# Fitting a minibinder to an ABM domain protein

The site on this ABM domain-containing protein from Alphaproteobacteria posed a mixed chemical problem. Along one β-strand, acidic side chains alternated with hydrophobic ones, and beside it lay a largely nonpolar helical patch. An 87-residue minibinder had to accommodate charges, greasy surfaces and backbone hydrogen-bonding groups within a small area. All structures and binding outcomes described here came from computation, and none was measured.

Target sequence: MVVREWQGRAEYDRRAVYPAHFHERVLPELRGTPGFLGAELLIADHGGEIEFKVMTRWESMDAIRSFAGDNLTKAVVEPGAIAALIDFDDQVTHYTLLESFWTMACN

Starting binder: RRRRYRLARQIEEILESGYRVRIYLFEGPDDPDRPPLIVVELEDEDGERYYLVFKDGEWTEYDDEVDAEDIIAVKERVARLFLEELQ

Computed backbone of the complex, before any changes:
């Protein structure tokens, strides 16, 4: 299993824009991609600058290639998302997942 | 070290066609020879947004609803402002 990490930042006043874009456009495309296993959208407030981190989980690098193309480290960012950001990763980081532990989810 | 684009300039204009055009210039990761990333957002009276992107020296058009005349006008404006190429 591979984890693909991307980061971007936004001004506080626009903090809702990227999450809305993620839910409306990014996540549906990911869910339609063979070999996609899951995603997390994380947010942190750094003194009024908002950091977003997207962690996506994939069966293999081959699954990522079908989503991202042959330039595997290149970030896939739609223009509507870019317009909401003050900076963002041009390239992503890939991790091999060595160990994962989850407790039962609460309702 | 993360390789990031950073927003460097933002310009807003109204086209004769009525579009509100927002132009975002991003500078690439610490490489002065890399072409800039430019995102153009055109917003119509109904709030619908359309996009063109200049990346790696090439334009990509993400929408086909915008008339060719407006596309040309935006590309020429961007070139004059940021790419220093004049006809």
């Amino acid at each position: 299993m591979v984890v693909r990490e991307w980061q971007g930042r936004a001004e506080y006043d626009r903090r809702a824009v990227y999450p809305a874009h993620f839910h409306e456009r990014v996540l549906p495309e990911l869910r339609g991609t063979p070999g996609f296993l899951g995603a997390e959208l994380l947010i942190a407030d750094h003194g009024g600058e908002i950091e977003f981190k997207v962690m996506t989980r994939w069966e293999s690098m081959d699954a990522i290639r079908s989503f991202a193309g042959d330039n595997l480290t290149k970030a896939v960012v739609e223009p509507g998302a870019i317009a909401a950001l003050i900076d963002f990763d041009d390239q992503v980081t890939h991790y091999t997942l060595l160990e994962s532990f989850w407790t039962m989810a609460c309702n | 070290r993360r390789r990031r684009y950073r927003l460097a300039r933002q310009i807003e204009e109204i086209l004769e066609s009525g579009y509100r055009v927002r132009i975002y210039l991003f500078e690439g990761p610490d490489d002065p020879d890399r072409p800039p990333l430019i995102v153009v957002e055109l917003e119509d009276e109904d709030g619908e947004r359309y996009y063109l992107v200049f990346k790696d020296g090439e334009w990509t058009e993400y929408d086909d609803e915008v008339d060719a005349e407006d596309i040309i006008a935006v590309k020429e404006r961007v070139a004059r402002l940021f790419l220093e190429e004049l006809q």

In the starting model, binder Arg3, Tyr5 and Leu7 formed backbone hydrogen bonds with target Asp90, Phe88 and Ile86, respectively. Binder arginines paired with the target's aspartates, while the face of the binder's sheet covered target Pro79, Ile82 and Phe88. This design was the first baseline, and a variant replaced the baseline only when its predicted binding was better.

## Round 1: L37K and Y51F

For L37K with Y51F, the model expected binding to fall sharply. Binder Leu37, on strand 3, had rested against target Phe88, and binder Tyr51, on strand 4, against target Pro79 and Gly80. The variant had no reliable bound arrangement. Either a charge beside the phenyl ring or the loss of the tyrosine hydroxyl could have been responsible.

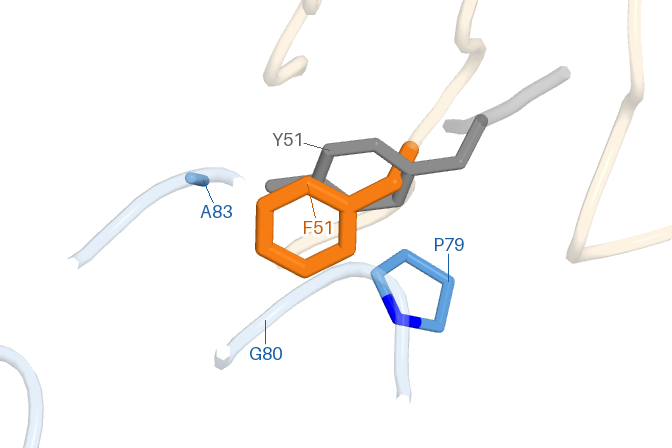
Binder mutation Y51F is shown with the old side chain in gray, the new one in orange, and target Pro79, Gly80 and Ala83 in blue. Here and below, any dashes link polar atoms that lie close in one sampled model; some don't hold up in repeat predictions, and the text doesn't count them.

## Round 2: R4D and E41G

The R4D and E41G variant was predicted to bind far worse, and its placement was uncertain. Binder Arg4, on strand 1, had formed salt bridges with target Asp87 and Asp89 and a hydrogen bond with target Gln7. An aspartate would probably repel those acids. Binder Glu41 had only grazed target Ala83, but a flexible glycine there might also have weakened strand 3.

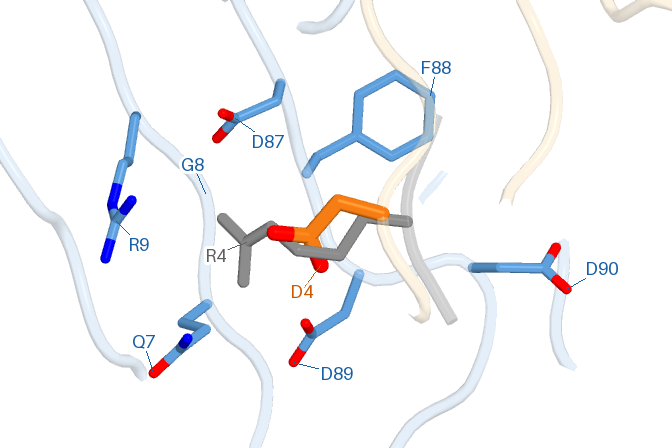
Binder mutation R4D is shown with target residues including Gln7, Arg9, Asp87 and Asp89.

## Round 3: Y62H

Introducing Y62H left predicted binding essentially intact, and the baseline stood. Binder Tyr62, on strand 5, had leaned on target Pro79, whereas the smaller histidine made no lasting contact. That packing apparently contributed little in this design.

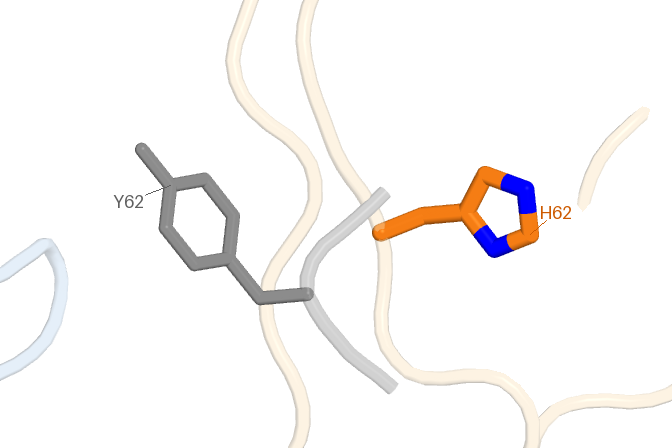
Binder mutation Y62H is shown with the old binder laid onto the new pose and no target residue close enough to draw.

## Round 4: R4Y and R6L

With R4Y and R6L, the model expected a steep drop in binding and found no dependable pose. Both strand 1 arginines of the binder had paired with target Asp87, and Arg4 also with target Asp89. Removing two positive charges from this acidic stretch was the likely cost, although their shares could not be separated.

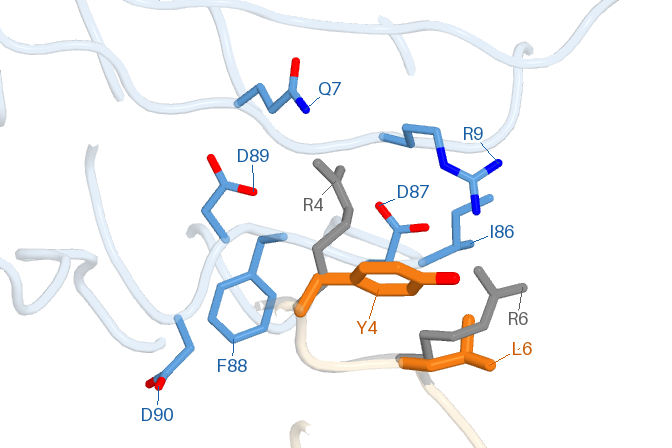
Binder mutations R4Y and R6L are shown with target Gln7, Arg9 and Ile86 through Asp90.

## Round 5: L86A

The L86A variant bound about the same in the model and was not kept. Binder position 86, in the helix, made no persistent target contact as either leucine or alanine, consistent with its tolerance of a shorter side chain.

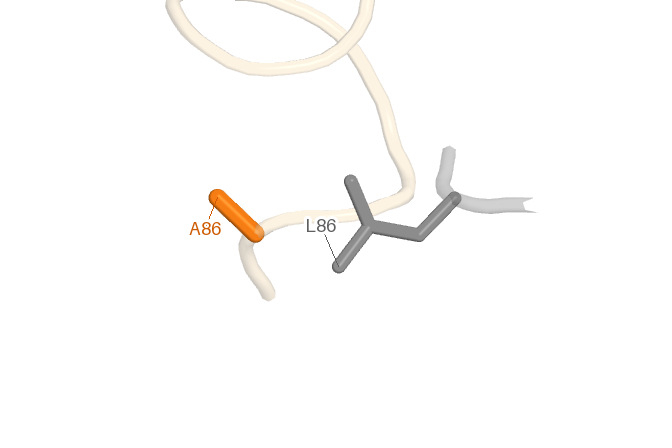
Binder mutation L86A is shown with the old binder laid onto the new pose and no target residue within drawing range.

## Round 6: R2H and Y5I

Introducing R2H and Y5I lowered predicted binding and left the pose in doubt. Binder Arg2, in the N-terminal loop, had formed salt bridges with target Glu5 and Asp89, while binder Tyr5 had lain against target Phe88 and Asp90. Histidine is mostly uncharged and isoleucine lacks a flat ring, so either mutation could have contributed.

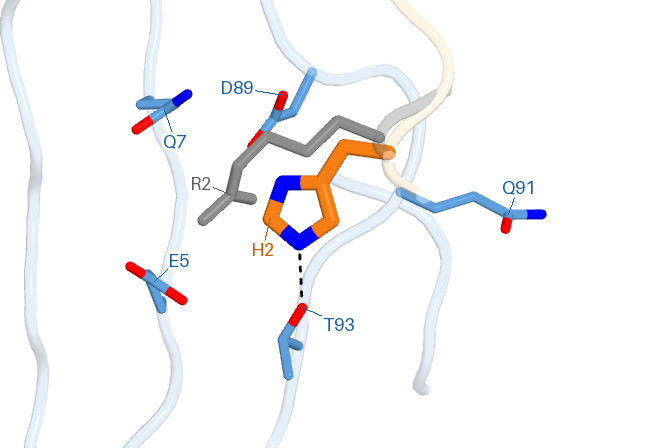
Binder mutation R2H is shown with target Glu5, Gln7, Asp89, Gln91 and Thr93.

## Round 7: Y5W and E16D

For Y5W with E16D, the model expected binding to rise, and both entered the baseline. On strand 1, binder Trp5 kept the tyrosine's backbone bond and packing and added a hydrogen bond to target Asp90. An indole offers both a broad ring and an NH donor, which suits a phenylalanine next to an aspartate. Binder Arg3 and Arg6 meanwhile lost packing against target Gln91 and Asp87, respectively. Binder loop position 16 had no stable contact before or after, making Trp5 the likelier cause, though it was not tested alone.

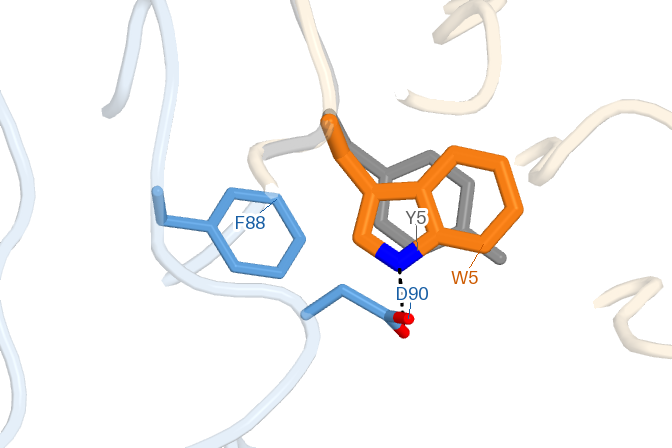
Binder mutation Y5W is shown with target Phe88 and Asp90.

## Round 8: L7D and Y51I

The L7D and Y51I variant was computed to bind much worse and could not be placed reliably. Binder Leu7 had met target Ile86 through both backbone and side chain, a nonpolar setting ill suited to aspartate. The simultaneous loss of the binder's Tyr51 ring from target Pro79 and Gly80 offered a second explanation.

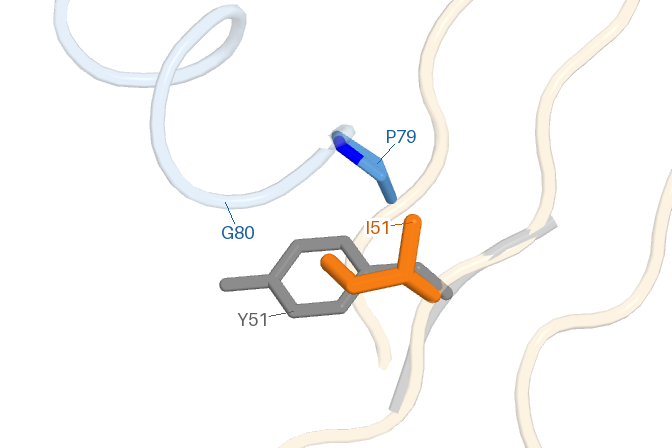
Binder mutation Y51I is shown with target Pro79 and Gly80, the variant laid onto the earlier design's pose.

## Round 9: R4W

Introducing R4W reduced predicted binding. Binder Trp4 spread across target Gln7, Gly8, Asp87, Phe88 and Asp89 but gave up the arginine's salt bridges and hydrogen bond. Binder Arg2 also lost its salt bridges, although binder Arg3 gained one to target Asp89. Complementary charge thus seemed more valuable here than broad packing.

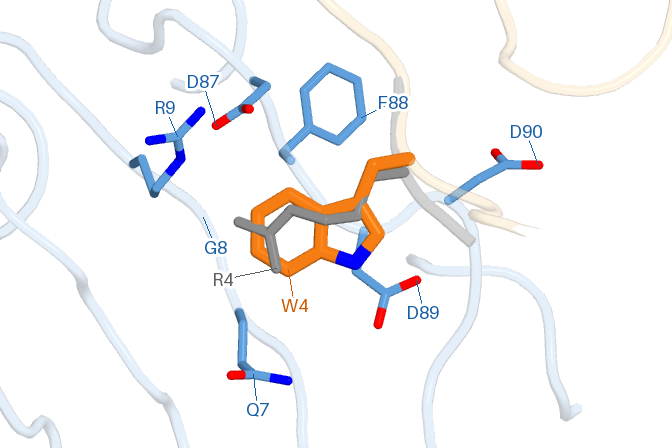
Binder mutation R4W is shown with target Gln7 through Arg9 and Asp87 through Asp90.

## Round 10: Y51I

For Y51I alone, the model expected binding to fall greatly, with no trustworthy pose. The loss in round 8 therefore need not have depended on L7D. Binder Tyr51 had covered target Pro79 and Gly80, a shallow surface that probably accepted a flat ring better than a shorter, branched side chain.

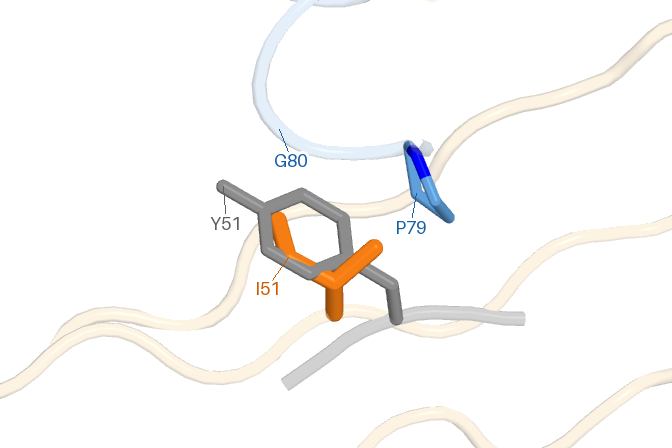
Binder mutation Y51I is shown with target Pro79 and Gly80.

## Round 11: Y24Q

The Y24Q variant was predicted to bind better and became the baseline. Binder Tyr24, on strand 2, had simply rested against target Ala83. Glutamine kept that contact and added a hydrogen bond to the alanine's backbone, a plausible source of the gain, since even a nonpolar residue offers polar main-chain atoms. Nearby, binder Leu37 reached target Ile82, while binder Val39 slipped off target Pro79.

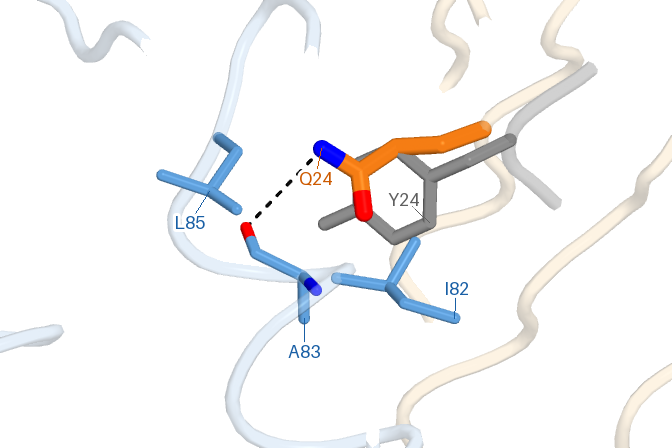
Binder mutation Y24Q is shown with target Ile82, Ala83 and Leu85.

## Round 12: R34V

Introducing R34V weakened modelled binding. Binder Arg34 had reached from a loop to form a salt bridge with target Asp90, whereas valine made no sustained contact. The bridge apparently outweighed any repulsion between the arginine and nearby target Lys74.

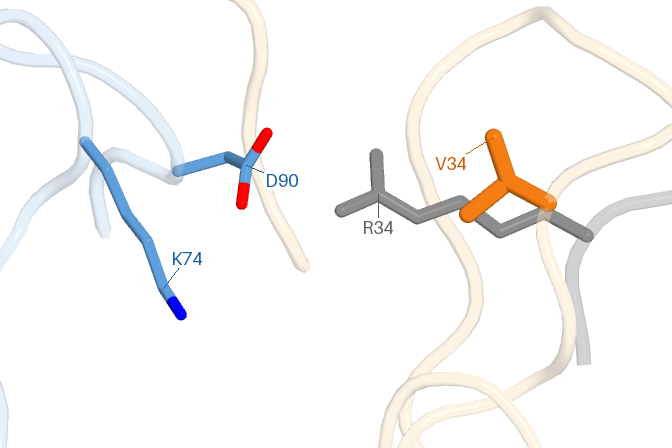
Binder mutation R34V is shown with target Lys74 and Asp90.

## Round 13: W5Y and Q24Y

For W5Y with Q24Y, the model expected a large fall in binding. The restored binder tyrosines retained their packing, but the hydrogen bonds from position 5 to target Asp90 and from position 24 to the target Ala83 backbone disappeared. This supported the joint value of binder Trp5 and Gln24, and suggested that the retained Asp16 could not sustain the gains alone.

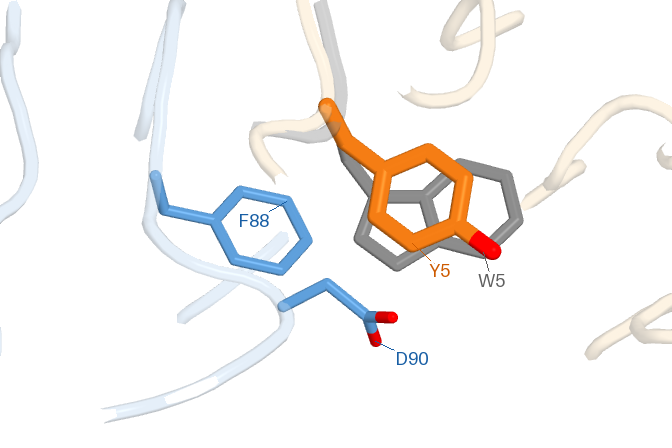
Binder mutation W5Y is shown with target Phe88 and Asp90.

## Round 14: Y50K

The Y50K variant bound better in the model and was carried forward. Neither side chain at binder position 50, on strand 4, contacted the target consistently, so direct contacts did not explain the result. Binder Val39 regained target Pro79, and binder Tyr62 gained packing and a hydrogen bond with target Glu78, hinting at an indirect adjustment of the sheet.

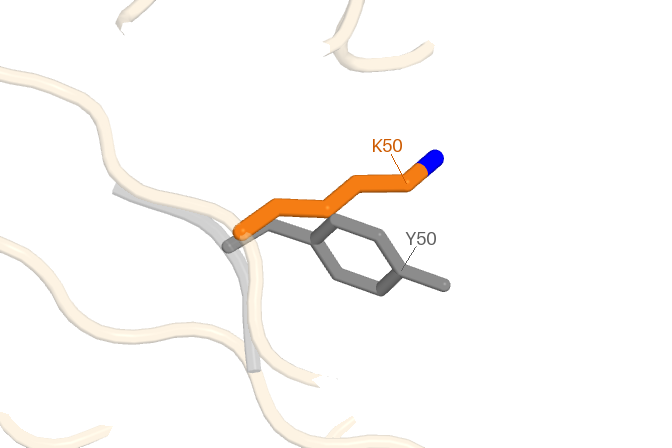
Binder mutation Y50K is shown with no target residue near enough to draw.

## Round 15: W5K

Introducing W5K severely lowered predicted binding. Binder Trp5 had engaged target Phe88 and Asp90, but the variant adopted a different pose in which Lys5 merely brushed target Phe101. Although lysine could in principle pair with the aspartate, this position appeared to need an aromatic surface.

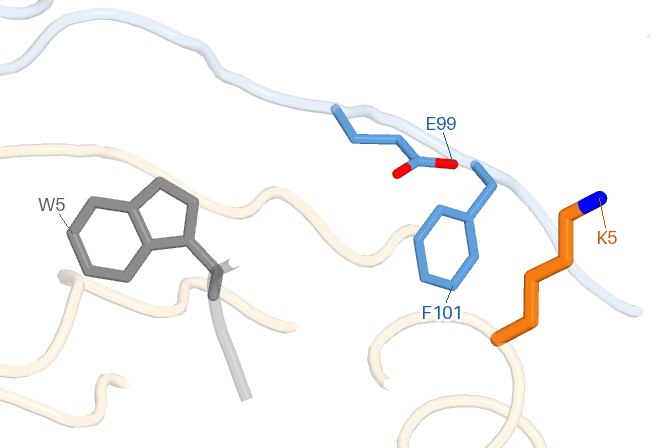
Binder mutation W5K is shown with target Glu99 and Phe101, the old binder laid onto the new pose.

## Round 16: E41Q

For E41Q, the model expected binding to fall. Glutamate and glutamine at this position on binder strand 3 both only skimmed target Ala83, so the contacts left the preference for the acid unexplained.

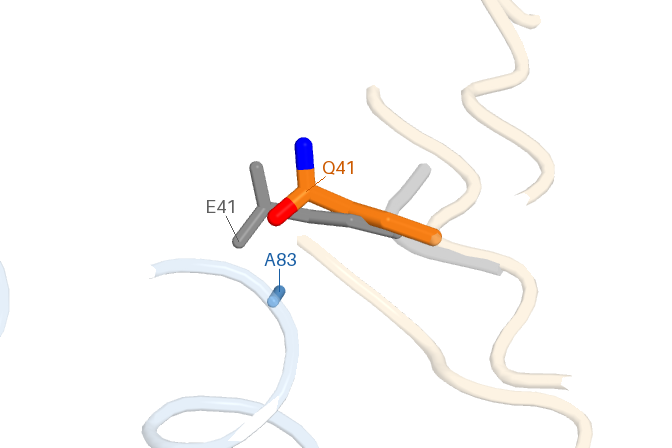
Binder mutation E41Q is shown with target Ala83.

## Round 17: R3P

The R3P variant was predicted to bind much like the baseline and was not adopted. Binder loop position 3 kept its backbone hydrogen bond with target Asp90. Proline lacks a backbone NH, so the binder presumably supplied the carbonyl, which required no particular side chain.

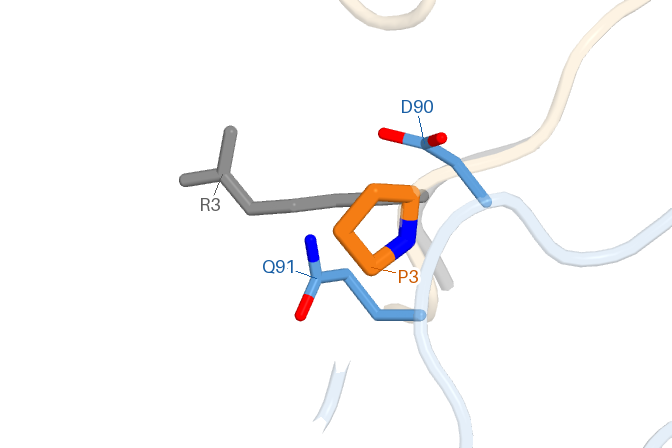
Binder mutation R3P is shown with target Asp90 and Gln91.

## Round 18: R3P and Y62H

Introducing R3P and Y62H together raised predicted binding, and both joined the baseline. Binder Pro3 kept the backbone bond and now also nestled against target Gln91. Binder His62 stayed on target Pro79 but lost the tyrosine's contacts with target Glu78. Each mutation had been about neutral alone, Y62H on an earlier baseline, so the benefit seemed to depend on context. The contacts did not fully account for it.

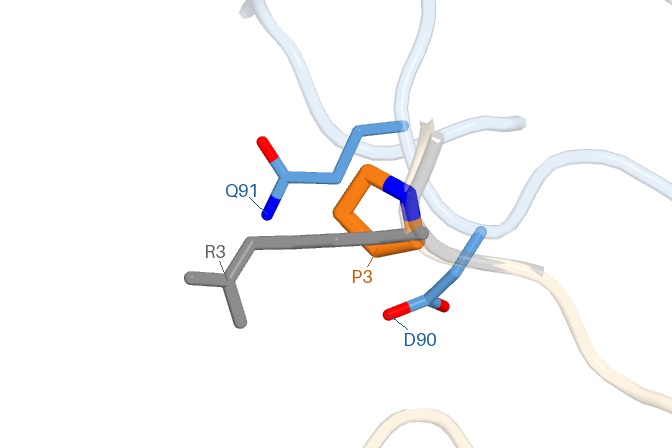
Binder mutation R3P is shown beside target Asp90 and Gln91.

## Round 19: R22D and Q24E

For R22D with Q24E, the model expected binding to decline, and the baseline stood. On binder strand 2, Asp22 removed a positive charge from near target Arg14 but formed no stable contact of its own. Binder Glu24 lost the hydrogen bond to the target Ala83 backbone, plausibly because a carboxylate cannot donate one as an amide can. A salt bridge between binder Asp63 and target Arg25 also vanished. The loss could not be assigned to either mutation alone.

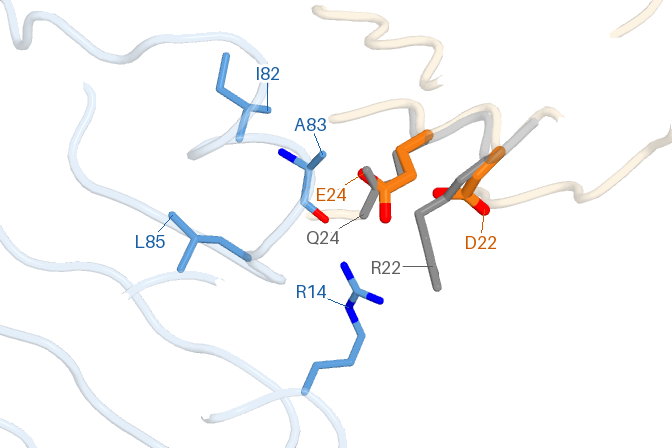
Binder mutations Q24E and R22D are shown with target Arg14, Ile82, Ala83 and Leu85.

## The final design

The best design was that of round 18, carrying R3P, Y5W, E16D, Y24Q, Y50K and Y62H. It was predicted to bind far better than the starting binder, and its interface was modelled with confidence.

Final binder: RRPRWRLARQIEEILDSGYRVRIQLFEGPDDPDRPPLIVVELEDEDGERKYLVFKDGEWTEHDDEVDAEDIIAVKERVARLFLEELQ

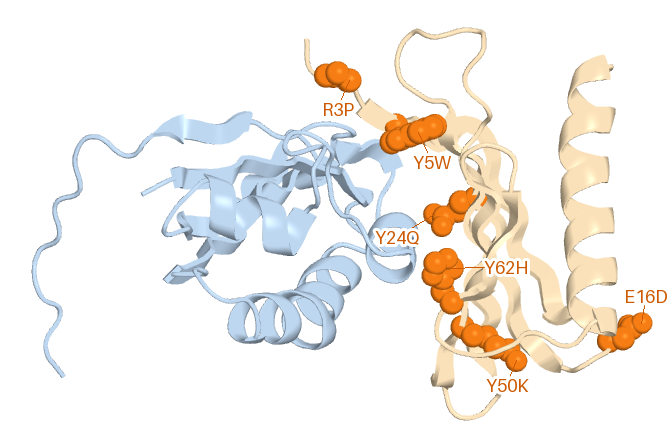
The whole final complex is shown with the target in pale blue, the binder in pale orange and the side chains that differ from the start as orange spheres.

## What the target wanted from a binder

The predictions favored backbone pairing between binder positions 3, 5 and 7 and target Asp90, Phe88 and Ile86, surrounded by arginines facing the target's acids. Single mutations supported binder Arg4 and Arg34, whereas evidence for Arg2 and Arg6 came only from paired changes. At binder position 5, the best designs carried tryptophan, which combined aromatic packing with a hydrogen bond.

Over the nonpolar patch, the predictions favored binder Tyr51 against target Pro79 and Gly80, and the amide of binder Gln24 at the target Ala83 backbone. Binder Leu7, Phe26, Leu37, Val39 and Val53 completed the hydrophobic surface, though none was tested alone. Binder Glu41, Lys50 and the Pro3 and His62 pair were also preferred, for less evident reasons.

The changes to avoid, according to the model, were trading the binder's salt bridges for hydrophobic side chains and removing its rings at positions 5 and 51. Less certainly, the predictions also disfavored charges at binder positions 7, 24 and 37.